Mutations in a nanobody designed against CutA

The target was the cation tolerance protein CutA from Actinomycetes: MTVHLVVTTATPDRKSGEQLAGSAVAARLAGTAQVVGPITSFFRHLGESGQGEEFNVTFKTTDARYAELEAHIIANHPWNKPEVTAVELVRGSADYLAWAEESTRRD

The starting binder was a nanobody (VHH): QVQLQESGGGLVQAGGSLRLSCAASGSTFSDYNMGWYRQAPGKQRELVAVIYNRWIDYADSVKGRFTISRDNAKNTVYLQMDSLRPEDTAVYYCNAQGADRPGPQYWGQGTQVTVSS

The predicted pose of the binder on its target:
Amino acid sequence: MTVHLVVTTATPDRKSGEQLAGSAVAARLAGTAQVVGPITSFFRHLGESGQGEEFNVTFKTTDARYAELEAHIIANHPWNKPEVTAVELVRGSADYLAWAEESTRRD
Amino acid sequence: QVQLQESGGGLVQAGGSLRLSCAASGSTFSDYNMGWYRQAPGKQRELVAVIYNRWIDYADSVKGRFTISRDNAKNTVYLQMDSLRPEDTAVYYCNAQGADRPGPQYWGQGTQVTVSS
Repeated sequence: MTVHLVVTTATPDRKSGEQLAGSAVAARLAGTAQVVGPITSFFRHLGESGQGEEFNVTFKTTDARYAELEAHIIANHPWNKPEVTAVELVRGSADYLAWAEESTRRD
Repeated sequence: QVQLQESGGGLVQAGGSLRLSCAASGSTFSDYNMGWYRQAPGKQRELVAVIYNRWIDYADSVKGRFTISRDNAKNTVYLQMDSLRPEDTAVYYCNAQGADRPGPQYWGQGTQVTVSS
């Protein structure tokens, strides 16, 4: 049974988010990816609270491709130590899941 | 804790060139990703050029015409603008953000660039 994942990162600007989304899909590391934003991100920095505008980037992939997708995101990210996290899709429509598995399959 | 001061803006004829400078003071300059953004009247601020650690990127509209560079010894980032067009008219802002993780963005006051036809 294929394990499907939603992988998330955030970027400081839309262009870098779109570059990550596009390149991951082009490399078949994700079936789809989406850029949502602008969003307001809240964080602690140097011991103080802060906020800023960011863009959320999500990738639909499989467990088989996760390690390569994570490495791709980190290598091409504007920040050196970005968020890269995953949650499991516990259900999906059969046609979508079949398509997502095929879209991320290695040659 | 980074203070940014732009200079080099002004009025220039279409086809001309201009060099913007942004002097940084305060924190260690090399720890920051640096960039240039611009905002024309009635439009949202848009990215023009950015230097991440070893990665440079440009807005498609300025590729081949603009060059961003930094001089860490002088704590200064530059934007060389060639082949200027009236559409490049905007307030240009210098931007800094720590390179490792999400954190505050620091902005200069802006410098006006006006390109006449």

The site on CutA comprised a loop around P78, W79, N80 and K81, a polar patch at D13, K15 and Q19, and a strand bearing F43 and H45. Nanobody CDR2 covered the patch and P78, while CDR3 covered the rest of the loop and the strand. Residues are numbered sequentially along each chain, not by an antibody scheme. All structures and binding changes were predicted by a model, and none was measured. Each trial mutated the best design so far, called the parent sequence.

Trial 1 combined Y52L in CDR2 with P104D in CDR3. Y52 had hydrogen-bonded to target D13 and rested on P78, while P104 lay against target F43 and H45. The variant ranked far lower, and the model could not place it reliably. Losing the tyrosine or putting a charge beside aromatic rings could each have been responsible.

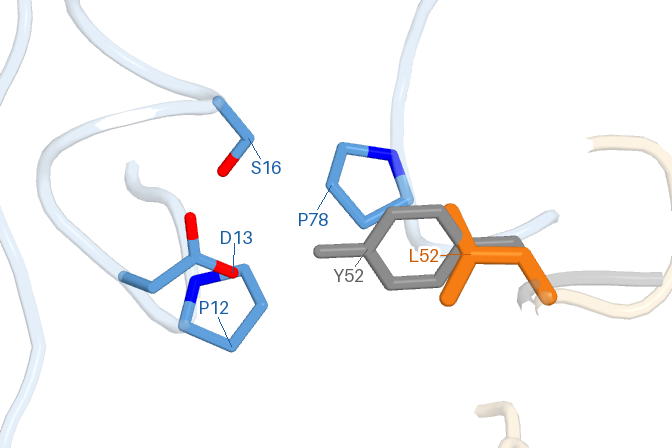
Y52L near target P12, D13, S16 and P78, with the variant laid onto the parent's pose (old side chain gray, new orange, target residues blue). Here and below, any dashes link polar atoms that lie close in one sampled model; the text follows the consensus of the predictions, so the two can differ.

Trial 2 tested Y52R alone, replacing the same contacts with target D13 and P78. By the model, this variant was far less likely to bind, and its position was uncertain. Arginine can pair with aspartate, but a complementary charge apparently could not stand in for the tyrosine's ring and hydroxyl.

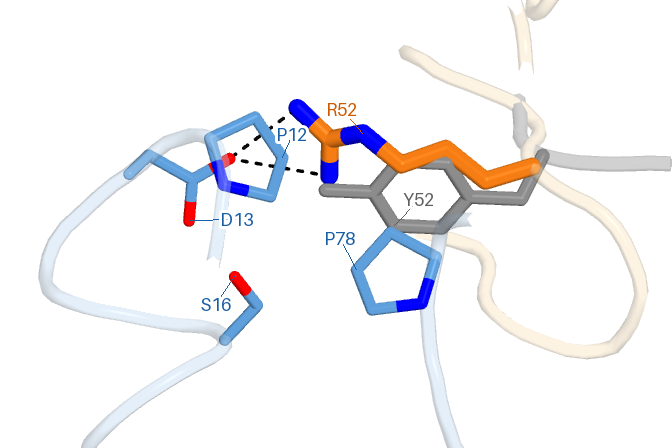
Y52R beside target P12, D13, S16 and P78.

Trial 3 introduced G98F at a CDR3 glycine that grazed target W79. It ranked lower, with no dependable structure to explain why. The loop may need glycine's small size or flexibility here.

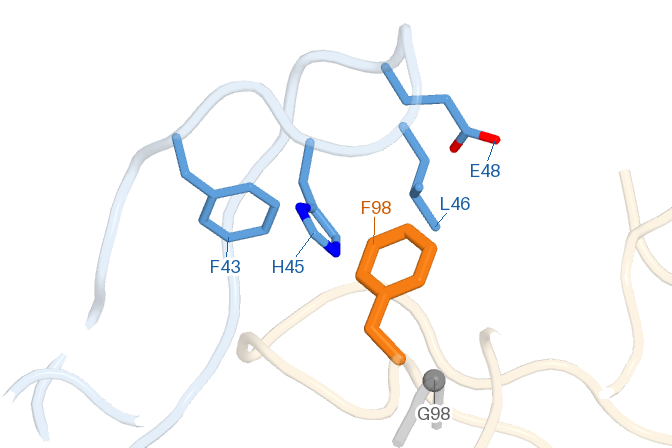
G98F with target F43, H45, L46 and E48.

Trial 4 made G103W at another CDR3 glycine, in faint contact with target F43 and H45. The ranking hardly moved, and the parent sequence was kept. In a shifted pose, W103 lay against target F43 and G50 and formed hydrogen bonds with H45 and S49, but the binder lost backbone-directed bonds to target P78 and N80. Gains along the strand probably offset losses at the loop.

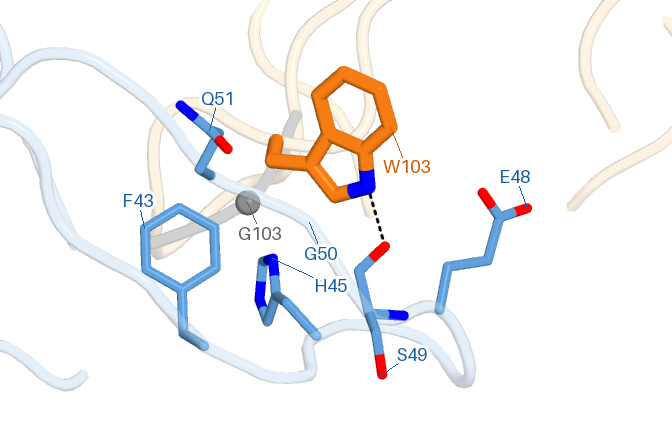
G103W among target F43, H45, S49 and G50.

In trial 5, D57S replaced a CDR2 aspartate that formed a salt bridge with target K15 and a hydrogen bond with Q19. The model found the variant about as likely to bind, and it was not adopted. Serine scarcely reached either partner, suggesting that these polar contacts contributed little, as is common where water competes for them.

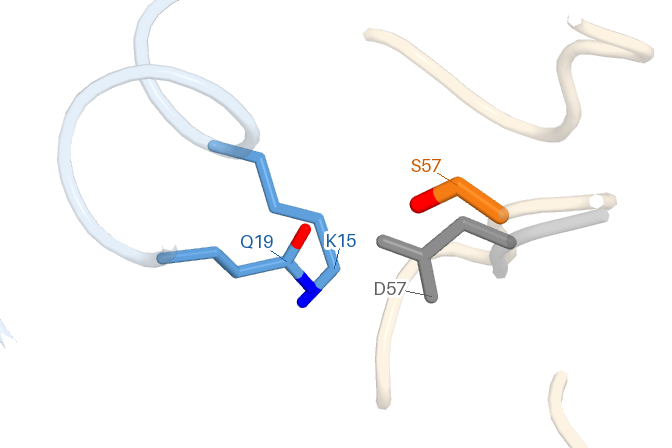
D57S near target K15 and Q19.

Trial 6 applied Y52D to the tyrosine contacting target D13 and P78. The design ranked far lower and yielded no reliable complex. Aspartate presumably gave up the ring's packing while bringing a negative charge toward target D13.

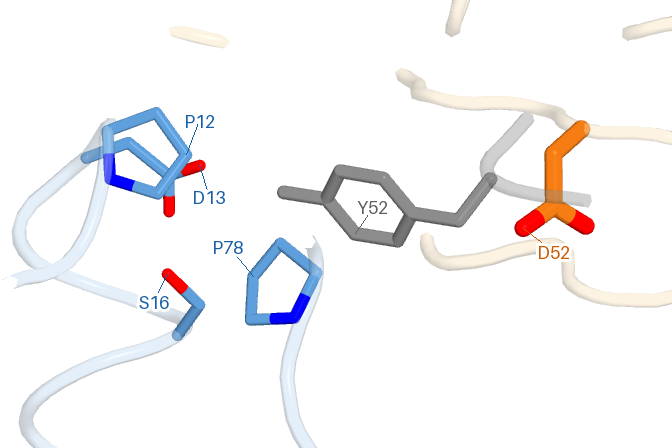
Y52D near target P12, D13, S16 and P78, with the variant laid onto the parent's pose.

Trial 7 paired R54K and D57I in CDR2. R54 had no consistent partner, whereas D57 contacted target K15 and Q19. The pair ranked higher and became the parent sequence. K54 hydrogen-bonded to the backbone of target I74 and H77 and leaned on A75 and N76, while I57 lay along target K15. Binder L47 and Y52 also gained packing on target D13 and P12, respectively, and binder K63 no longer sat near the like-charged target K15. Lysine plausibly suited the free carbonyls at a helix end, and isoleucine the hydrocarbon stem of K15, but their contributions were not separated.

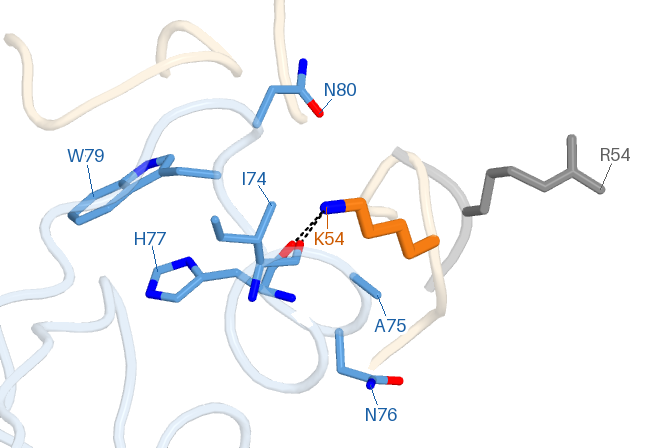
R54K with target I74, A75, N76 and H77, the earlier binder laid onto the new pose.

Trial 8 placed Q105R at a CDR3 position without a stable target contact. By the model, the variant was more likely to bind, and it was carried forward. R105 donated a hydrogen bond to the backbone of target P12, probably because its longer side chain reached a carbonyl that glutamine could not.

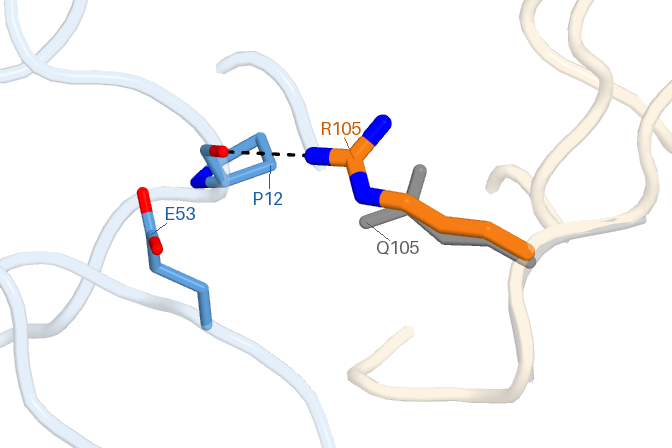
Q105R with target P12 and E53.

Trial 9 combined P104L and Y106F in CDR3, where P104 rested on target H45 and Y106 only brushed it. This design ranked higher and replaced the parent sequence. L104 kept the packing and added a hydrogen bond from its backbone to target H45, while F106 settled against target L46. Replacing proline frees a backbone NH, and phenylalanine suits a nonpolar neighbor, so either mutation may have helped.

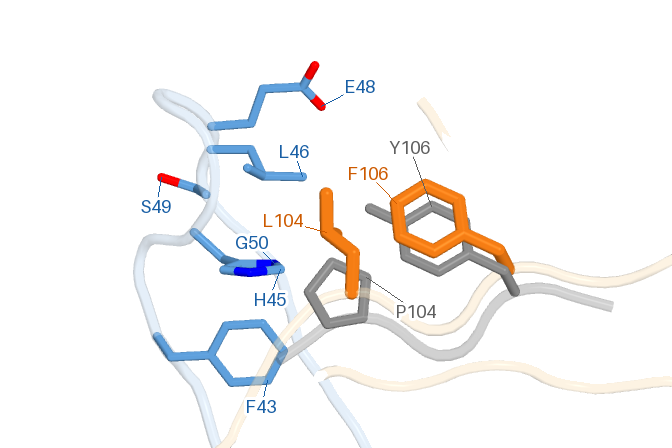
P104L and Y106F with target F43, H45, L46 and E48.

Trial 10 made R105N at the arginine bonded to the backbone of target P12. Predicted binding became far less likely, and the model settled on no clear placement. Like the earlier glutamine, asparagine is shorter and neutral, which suggested that reach, positive charge or both mattered here.

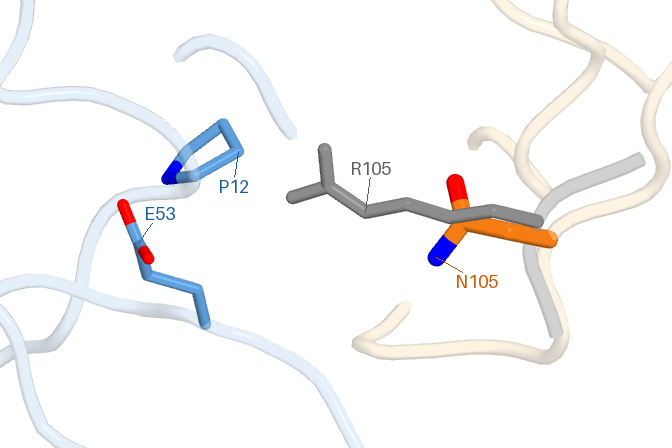
R105N with target P12 and E53.

In trial 11, I57V shortened the side chain lying on target K15. The variant ranked about level, and I57 stayed. Valine preserved that contact, and binder W55 gained one with target Q19. The extra carbon of isoleucine seemed dispensable.

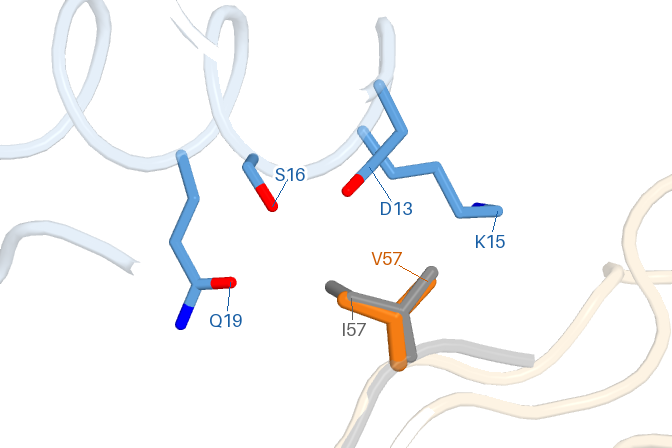
I57V near target D13, K15, S16 and Q19.

Trial 12 tested Y52H, with the tyrosine now packed against target P12, D13 and P78 and hydrogen-bonded to D13. It ranked far lower. Histidine retained only the P78 contact, and binder F106 lost target L46. The smaller ring was probably too short to bridge the target loops carrying D13 and P78.

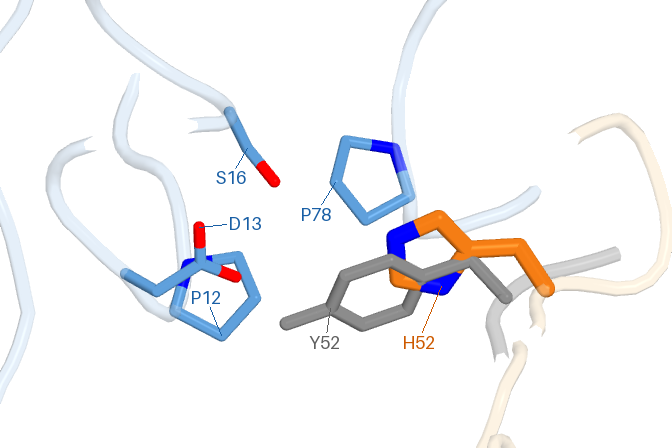
Y52H beside target P12, D13, S16 and P78.

Trial 13 introduced W55F in CDR2, where tryptophan covered target N76, H77 and P78. The model judged the variant more likely to bind, making it the parent sequence. F55 kept target H77 and P78 and exchanged N76 for S16. Binder I57 also reached target S16, although Y52 lost its packing on target D13. The more compact ring may have fitted better between the target's helix and loop.

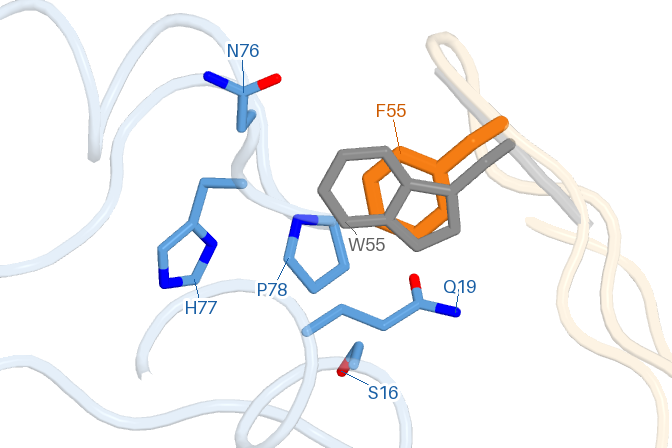
W55F among target S16, Q19, N76, H77 and P78.

Trial 14 joined A99W and G103L in CDR3. A99 shared a backbone hydrogen bond with target N80, and G103 lightly touched target F43 and H45. The ranking fell sharply. L103 contacted target H45 and E48, and binder R101 gained a salt bridge with target E54, but W99 only skimmed the target loop, and backbone bonds to N80 and K81 disappeared. The bulky tryptophan may have disrupted that pairing, though neither mutation was tested alone.

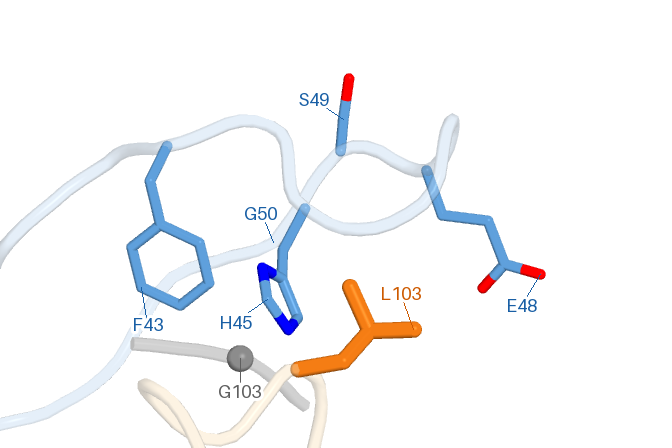
G103L with target F43, H45, E48, S49 and G50.

In trial 15, Y52W replaced the tyrosine that lay on target P12 and P78 and bonded to D13. The variant ranked lower. Tryptophan nevertheless kept those partners and added a hydrogen bond to target S16, while binder I57 lost its contact there. The contacts did not clearly explain the decline.

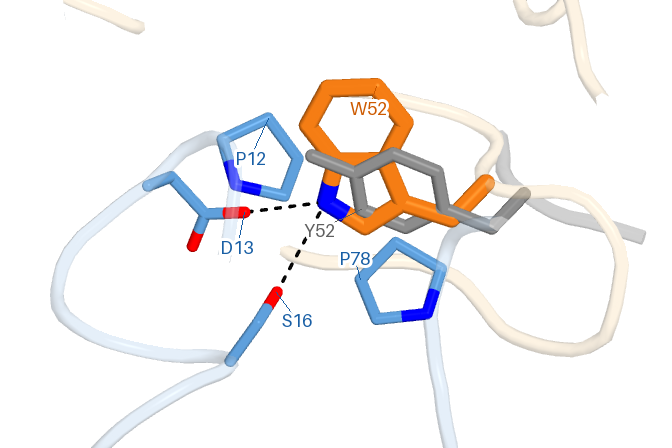
Y52W beside target P12, D13, S16 and P78.

Trial 16 made Y58H at a CDR2 residue in marginal contact with target K15. The ranking was essentially unchanged, and the parent sequence was retained. H58 bonded to K15 through its backbone, as tyrosine had in the starting design, so the side chain probably mattered little.

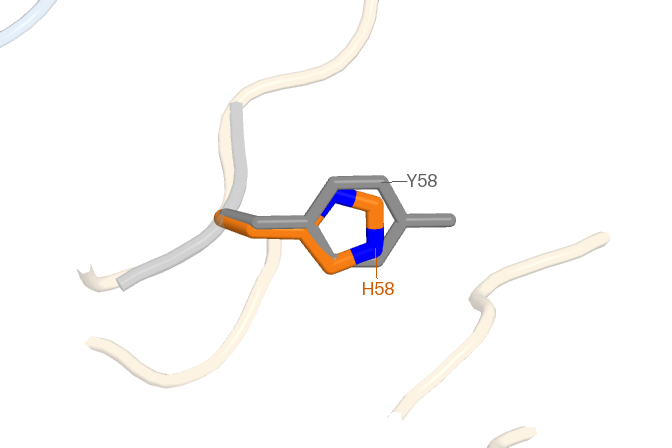
Y58H, with no target residue close enough to be drawn.

Trial 17 combined F55L in CDR2 with D100N in CDR3. F55 lay against target S16, H77 and P78, while D100 hydrogen-bonded to target N80 and K81 and formed a salt bridge with K81. By the model, the variant was far less likely to bind. L55 kept only target P78, and N100 still contacted target K81 but lost the salt bridge and the N80 bond. New salt bridges from binder R101 to target E54 and E83 did not compensate. Loss of the ring, the charge or both was the likely cause.

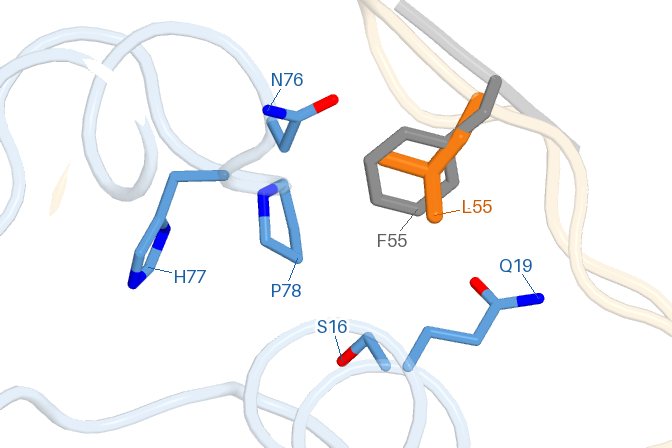
F55L among target S16, Q19, N76, H77 and P78.

The best design came from trial 13, carried R54K, W55F, D57I, P104L, Q105R and Y106F, and ranked far higher than the start, with a confidently predicted interface.

Its sequence was: QVQLQESGGGLVQAGGSLRLSCAASGSTFSDYNMGWYRQAPGKQRELVAVIYNKFIIYADSVKGRFTISRDNAKNTVYLQMDSLRPEDTAVYYCNAQGADRPGLRFWGQGTQVTVSS

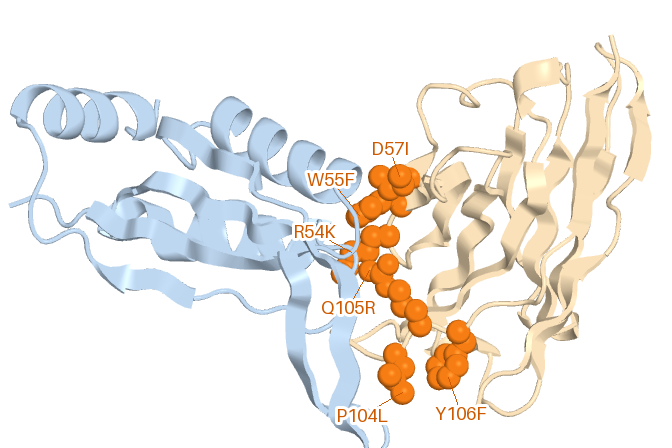
The final complex, with CutA pale blue, the nanobody pale orange and side chains that differ from the start as orange spheres.

Against this site, the predictions favored a tyrosine at binder position 52, spanning target P12 and P78 and bonding to D13. Every replacement tried ranked lower, including other aromatics. Elsewhere in CDR2 they favored phenylalanine at 55, against target S16, H77 and P78, and the combination of a lysine at 54, reaching the target backbone at I74 and H77, with a branched nonpolar residue at 57, on target K15.

In CDR3, the predictions favored arginine at 105 for the backbone of target P12 and E53, and leucine at 104 together with phenylalanine at 106 for target F43, H45 and L46. The best design also kept A99 and D100 paired with target N80 and K81. The changes to avoid, by the model, were replacing binder Y52, shortening R105 to a neutral amide and putting a large ring at 98. On the weaker evidence of paired mutations, bulk at 99, loss of the ring at 55 and loss of the charge at 100 were also disfavored.